Nanobody variants against the copper transport protein YcnJ

Target, YcnJ from Comamonadaceae: MASCLVAVLALAGTSAAWAHAALVKSEPARRATLSKPPPQVRLWFNERLEPAYATISVIRDGAGPVATSKAQVDKDDPKLLVLPLPVLVPGAYTVKYRVLSVDGHTVDYGYTFSVESGGAGK

Starting nanobody: QVQLQESGGGLVQAGGSLRLSCKASGISVSRYMGTWYRQAPGKERELVALIAVSGDTFTVDSVKGRFTISRDNVQNTVYLEMNNLKPEDTAVYYCNAQISGTVDDYWGQGTQVTVSS

Residues are numbered sequentially along each chain, not by an antibody scheme. All structures and outcomes here were computed, and none was checked by experiment.

The site spanned target strands and loops. The nanobody's Met33, Gln98 and Ser100 surrounded target Tyr109, while CDR3 ran beside the strand from target Asp108 to Gly110. CDR2 faced target His20, Ala22, Val24 and Asn46, with its Asp56 near the like-charged target Asp103. The nanobody's Tyr37, Asp105 and Trp107 met target Arg30 and Arg31. Each variant was compared with the incumbent, the best design so far.

1. My read on phenylalanine in place of Leu50 with isoleucine in place of Thr57: probably a loss in predicted affinity. In CDR2, Leu50 had rested on target Ala22, and Thr57 had grazed target Trp18. The variant had no reliable pose, so crowding by the larger ring was only a guess. The starting design stayed.

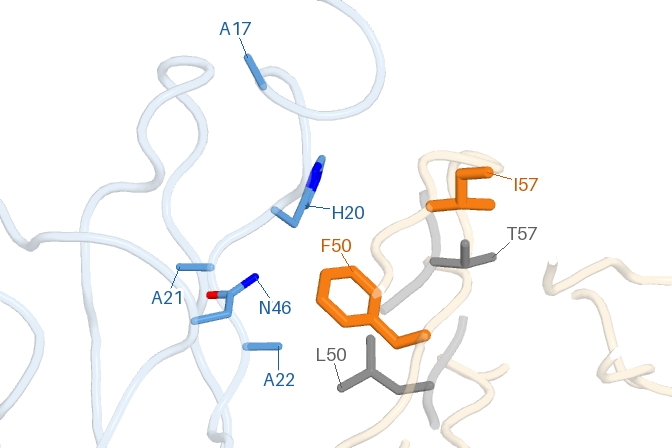
Phe50 and Ile57 near target His20, Ala22 and Asn46, with old side chains gray, new ones orange and target residues blue. Only one of the repeated predictions is pictured each time, with dashes for its possible hydrogen bonds; the text follows the consensus of the predictions, so the two can differ.

2. According to the prediction, the variant with threonine in place of Ile99 and leucine in place of Val103 bound worse than the incumbent. In CDR3, Ile99 had only brushed target Tyr109, but Val103 had sat against target Thr94, Lys96 and Gly110. Leucine may have been too long there, though the model could not place the variant with confidence.

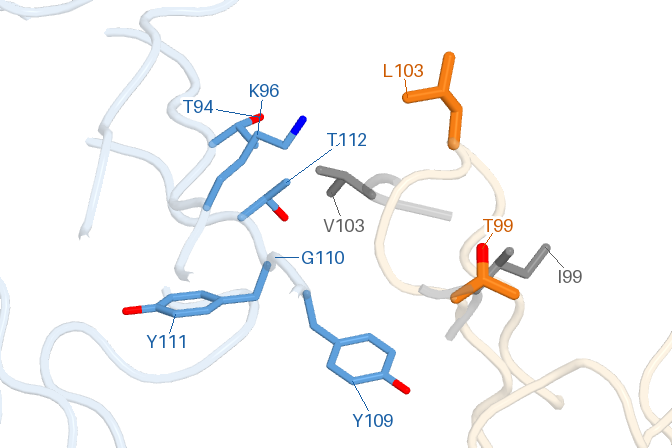
Leu103 and Thr99, laid onto the incumbent's pose, near target Thr94, Lys96 and Tyr109.

3. Grafting on leucine in place of Met33 and arginine in place of Ser100 loosened the predicted grip. Both original residues, from CDR1 and CDR3, had leaned on target Tyr109. A branched chain and a long charged one might have fitted that ring less well, but no dependable pose emerged to show it.

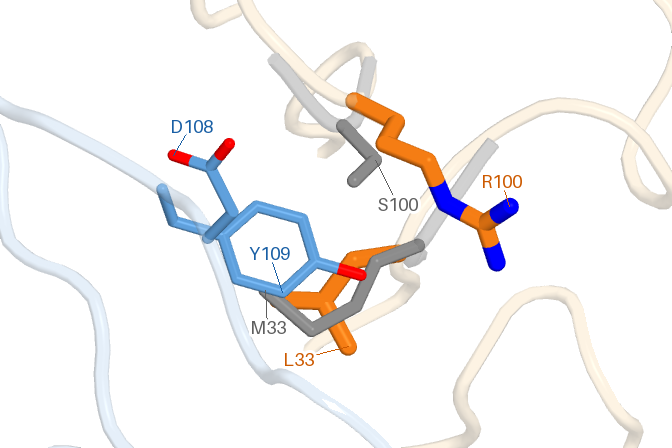
Arg100 and Leu33 beside target Asp108 and Tyr109.

4. Serine in place of Thr57 with threonine in place of Ile99 read as a probable loss in modelled affinity. The original residues had made only glancing contact with target Trp18 and Tyr109, respectively. The variant's placement was uncertain, and the contacts did not explain the loss.

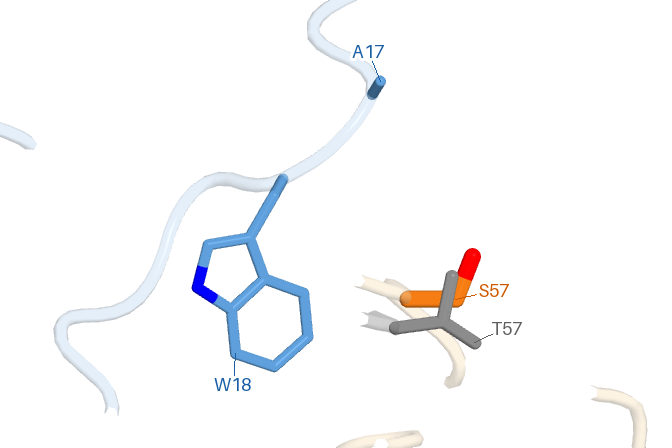
Ser57 near target Ala17 and Trp18.

5. The variant with tyrosine in place of Phe58 and alanine in place of Gly101 was predicted to bind worse. Phe58 had lain against target Val24 and Asn46, and Gly101 had made a backbone hydrogen bond with target Asp108. An added hydroxyl may have suited the partly nonpolar patch poorly, but the pose was too doubtful to tell.

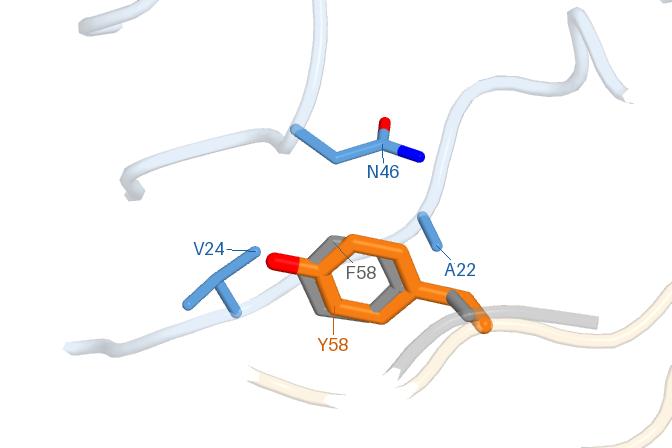
Tyr58 with target Ala22, Val24 and Asn46.

6. Introducing asparagine in place of Ser100 and glutamine in place of Thr102 weakened the computed hold. Ser100 had contacted target Tyr109, while Thr102 had skimmed that residue and target Gly110. Both mutations put larger amides beside the strand, but without a trustworthy pose the cause stayed open.

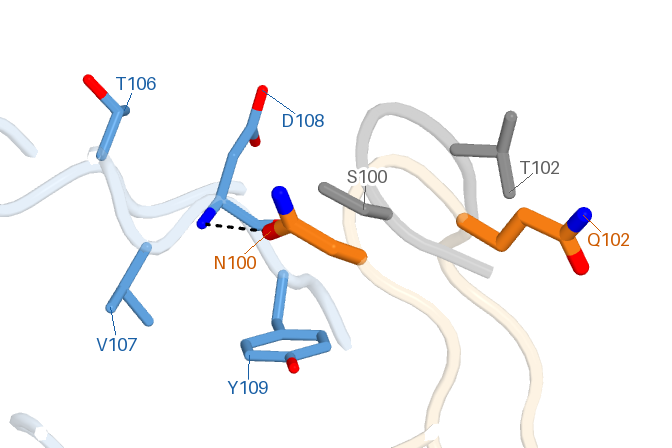
Asn100 and Gln102 along target Val107, Asp108 and Tyr109.

7. My read on proline in place of Thr102 with leucine in place of Val103: probably lower predicted affinity. No convincing pose replaced the old contacts around target Gly110. Proline lacks the backbone NH used in strand pairing, and leucine adds bulk, so either could have been responsible. The starting design remained the incumbent.

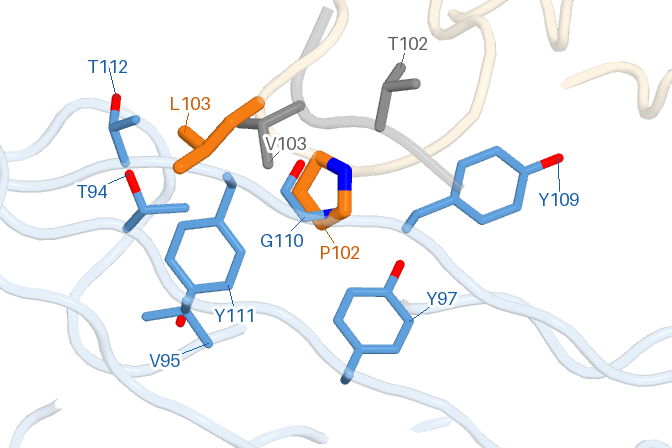
Pro102 and Leu103, laid onto the incumbent's pose, near target Thr94, Tyr109 and Gly110.

8. By the prediction, the variant with glutamate in place of Ala52 and glutamate in place of Asp105 bound far better. Ala52, in CDR2, had made no steady contact, whereas Glu52 reached target His20 and Tyr109 and hydrogen-bonded to the tyrosine. In CDR3, the longer acid at 105 moved its salt bridge from target Arg31 to Arg30. Filling the gap at 52 seemed the likelier benefit, though it was not isolated. Both mutations were carried forward.

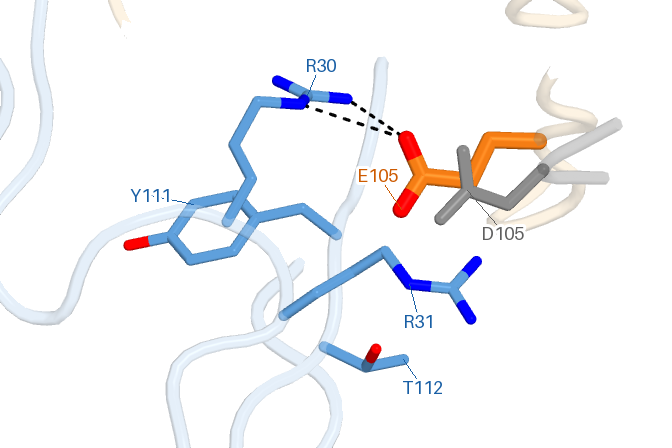
Glu105 beside target Arg30 and Arg31.

9. Grafting on aspartate in place of Ser54 and arginine in place of Gly101 improved the modelled grip. Ser54 had hardly reached target His20, but Asp54 pressed against it and formed a hydrogen bond. Arg101 kept the backbone bond to target Asp108 and added packing on that oppositely charged residue. These gains apparently outweighed losing the Tyr37 hydrogen bond to target Arg30 and the Leu50 contact with target Ala22. The variant became the incumbent.

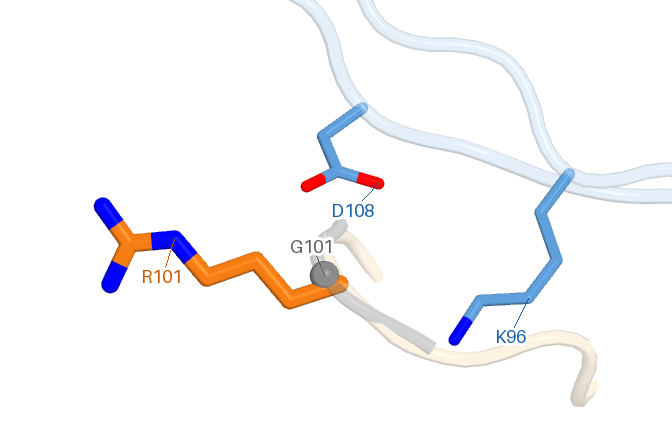
Arg101 with target Lys96 and Asp108.

10. Glycine in place of Glu52 with alanine in place of Ser100 read as a large loss in predicted affinity. Gly52 gave up all steady contact with target His20 and Tyr109, while Ala100 still touched Tyr109. The nanobody's Asp56 also lost packing on target His20, and Leu50 replaced Phe58 against target Ala22. This pointed to the glutamate's importance, although the serine hydroxyl had gone too. The incumbent stayed.

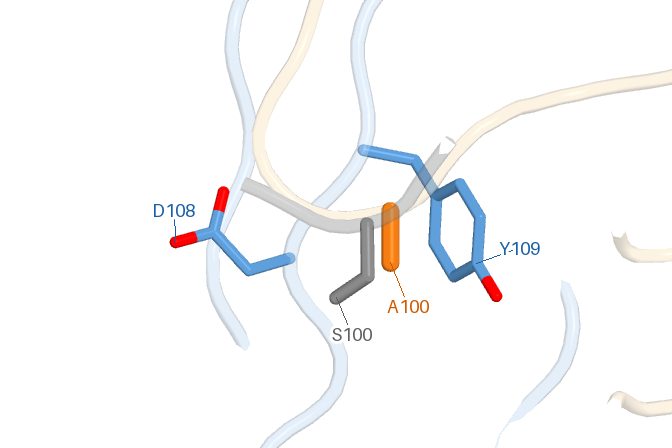
Ala100 next to target Asp108 and Tyr109.

11. According to the model, the variant with asparagine in place of both Ser100 and Arg101 bound worse. Asn100 still met target Tyr109. Asn101 retained the backbone bond to target Asp108 but lost the packing, suggesting that arginine's length or charge had helped. The nanobody's Tyr37 regained its hydrogen bond to target Arg30, yet neither mutation was kept.

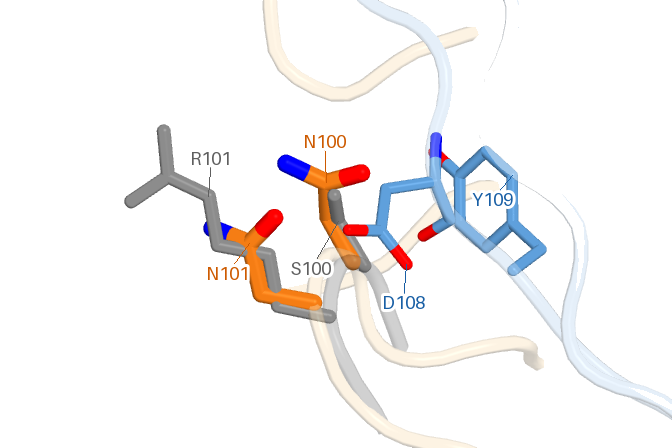
Asn100 and Asn101 facing target Asp108 and Tyr109.

12. Adding threonine in place of Asp56 and alanine in place of Val103 tightened the predicted grip. Like the aspartate, Thr56 packed on and hydrogen-bonded to target His20, but it carried no charge near target Asp103. The nanobody's Ala103 left target Thr94 and Lys96, settling on target Gly110 and Tyr111. Less repulsion or a closer fit to the strand could have explained the gain. Both mutations entered the incumbent.

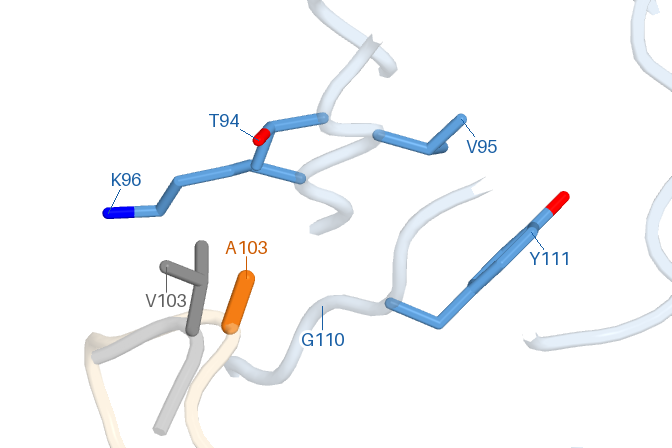
Ala103 among target Thr94, Lys96, Gly110 and Tyr111.

13. My read on tyrosine in place of Phe58 with isoleucine in place of Arg101: a large drop in computed affinity. Tyr58 kept target Ala22 and Asn46 but lost Val24. Ile101 merely grazed target Lys96, giving up arginine's backbone bonds to Lys96 and Asp108 and its packing on the latter. The nanobody's Thr102 also lost its backbone bond to target Gly110. CDR3 seemed to have peeled off the strand, though tyrosine may have shared the blame. The incumbent held.

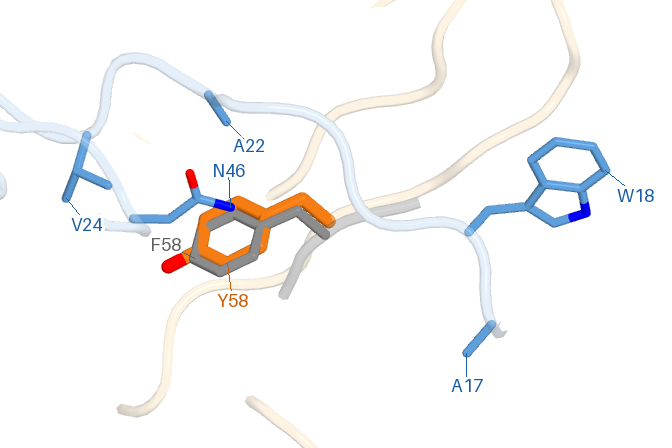
Tyr58 near target Ala22, Val24 and Asn46.

14. The variant with arginine in place of Thr56 and proline in place of Ala103 was predicted to bind worse. Arg56 gained a salt bridge with target Asp103 and still touched target His20, but lost the hydrogen bond to it. Pro103 kept target Gly110 while trading Tyr111 for Thr94. The new charge pair apparently could not offset these changes, and the variant was dropped.

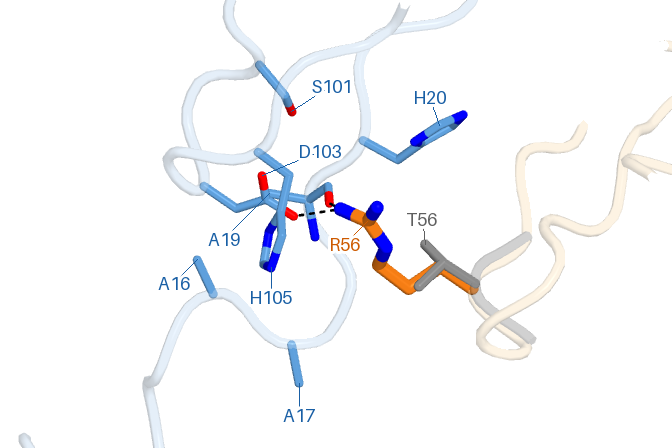
Arg56 with target His20, Asp103 and His105.

15. Grafting on tyrosine in place of Met33 and isoleucine in place of Thr57 greatly loosened the modelled grip. Tyr33 still met target Tyr109, and position 57 had no steady contact before or after. However, the nanobody's Glu52 lost its packing on target Tyr109, and Ala103 came off target Tyr111. The rigid ring may have disturbed an arrangement that flexible methionine allowed. Neither mutation was retained.

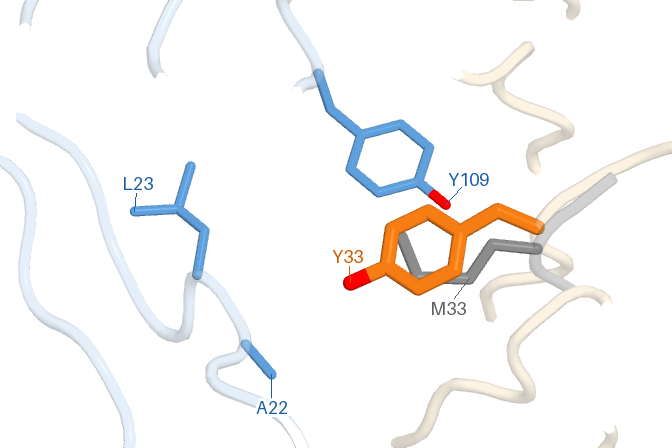
Tyr33 near target Ala22, Leu23 and Tyr109.

16. Phenylalanine in place of Thr57 with tyrosine in place of Thr102 read as a probable loss in predicted affinity. Phe57 just brushed target Ala19. Tyr102 spread over target Thr94 and Tyr109 through Thr112, but the backbone bond to target Gly110 disappeared. The nanobody's Ala103 lost its packing, Gln98 lost a hydrogen bond to target Arg30, and Arg45 approached the like-charged target Arg31. Broader contact seemingly did not repay the disruption, and the incumbent stayed.

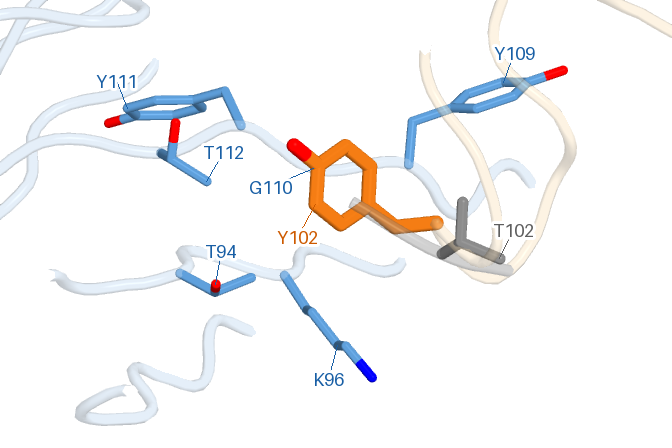
Tyr102 against target Thr94, Tyr109, Gly110 and Tyr111.

The best design was variant 12, carrying Glu52, Asp54, Thr56, Arg101, Ala103 and Glu105. It had a confidently modelled interface and was predicted to bind far better than the start.

Final nanobody: QVQLQESGGGLVQAGGSLRLSCKASGISVSRYMGTWYRQAPGKERELVALIEVDGTTFTVDSVKGRFTISRDNVQNTVYLEMNNLKPEDTAVYYCNAQISRTADEYWGQGTQVTVSS

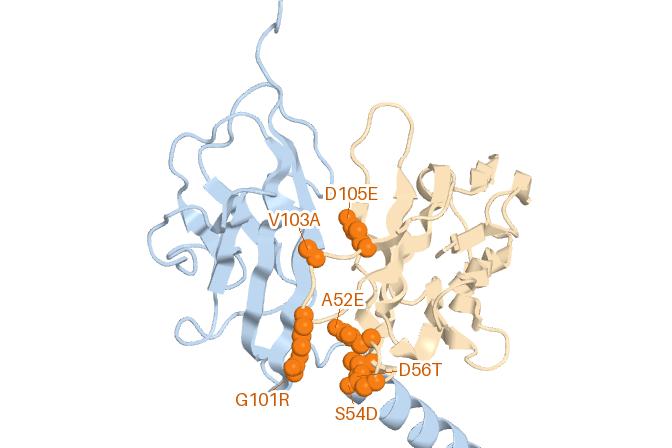
The final complex, with the target pale blue, the nanobody pale orange and the side chains that differ from the start as orange spheres.

Because mutations came in pairs, the preference at any single position remained an inference. The predictions favored hydrogen-bonding CDR2 side chains around target His20: Asp54, neutral Thr56, and a glutamate at 52 long enough to reach target Tyr109 as well. They favored flexible Met33 and small Ser100 against that tyrosine, and Phe58 over target Ala22 and Val24. In CDR3, they favored backbone pairing with target Asp108 and Gly110, supported by a long basic residue at 101, threonine at 102 and a small residue at 103. Glu105, with framework Tyr37 and Trp107, suited target Arg30 and Arg31.

The predictions argued against stripping the side chain from 52, replacing Arg101 with asparagine or isoleucine, using tyrosine at 33 or 58, and putting bulk or proline at 102 or 103. A new salt bridge or wider packing was not favored when existing hydrogen bonds were lost with it.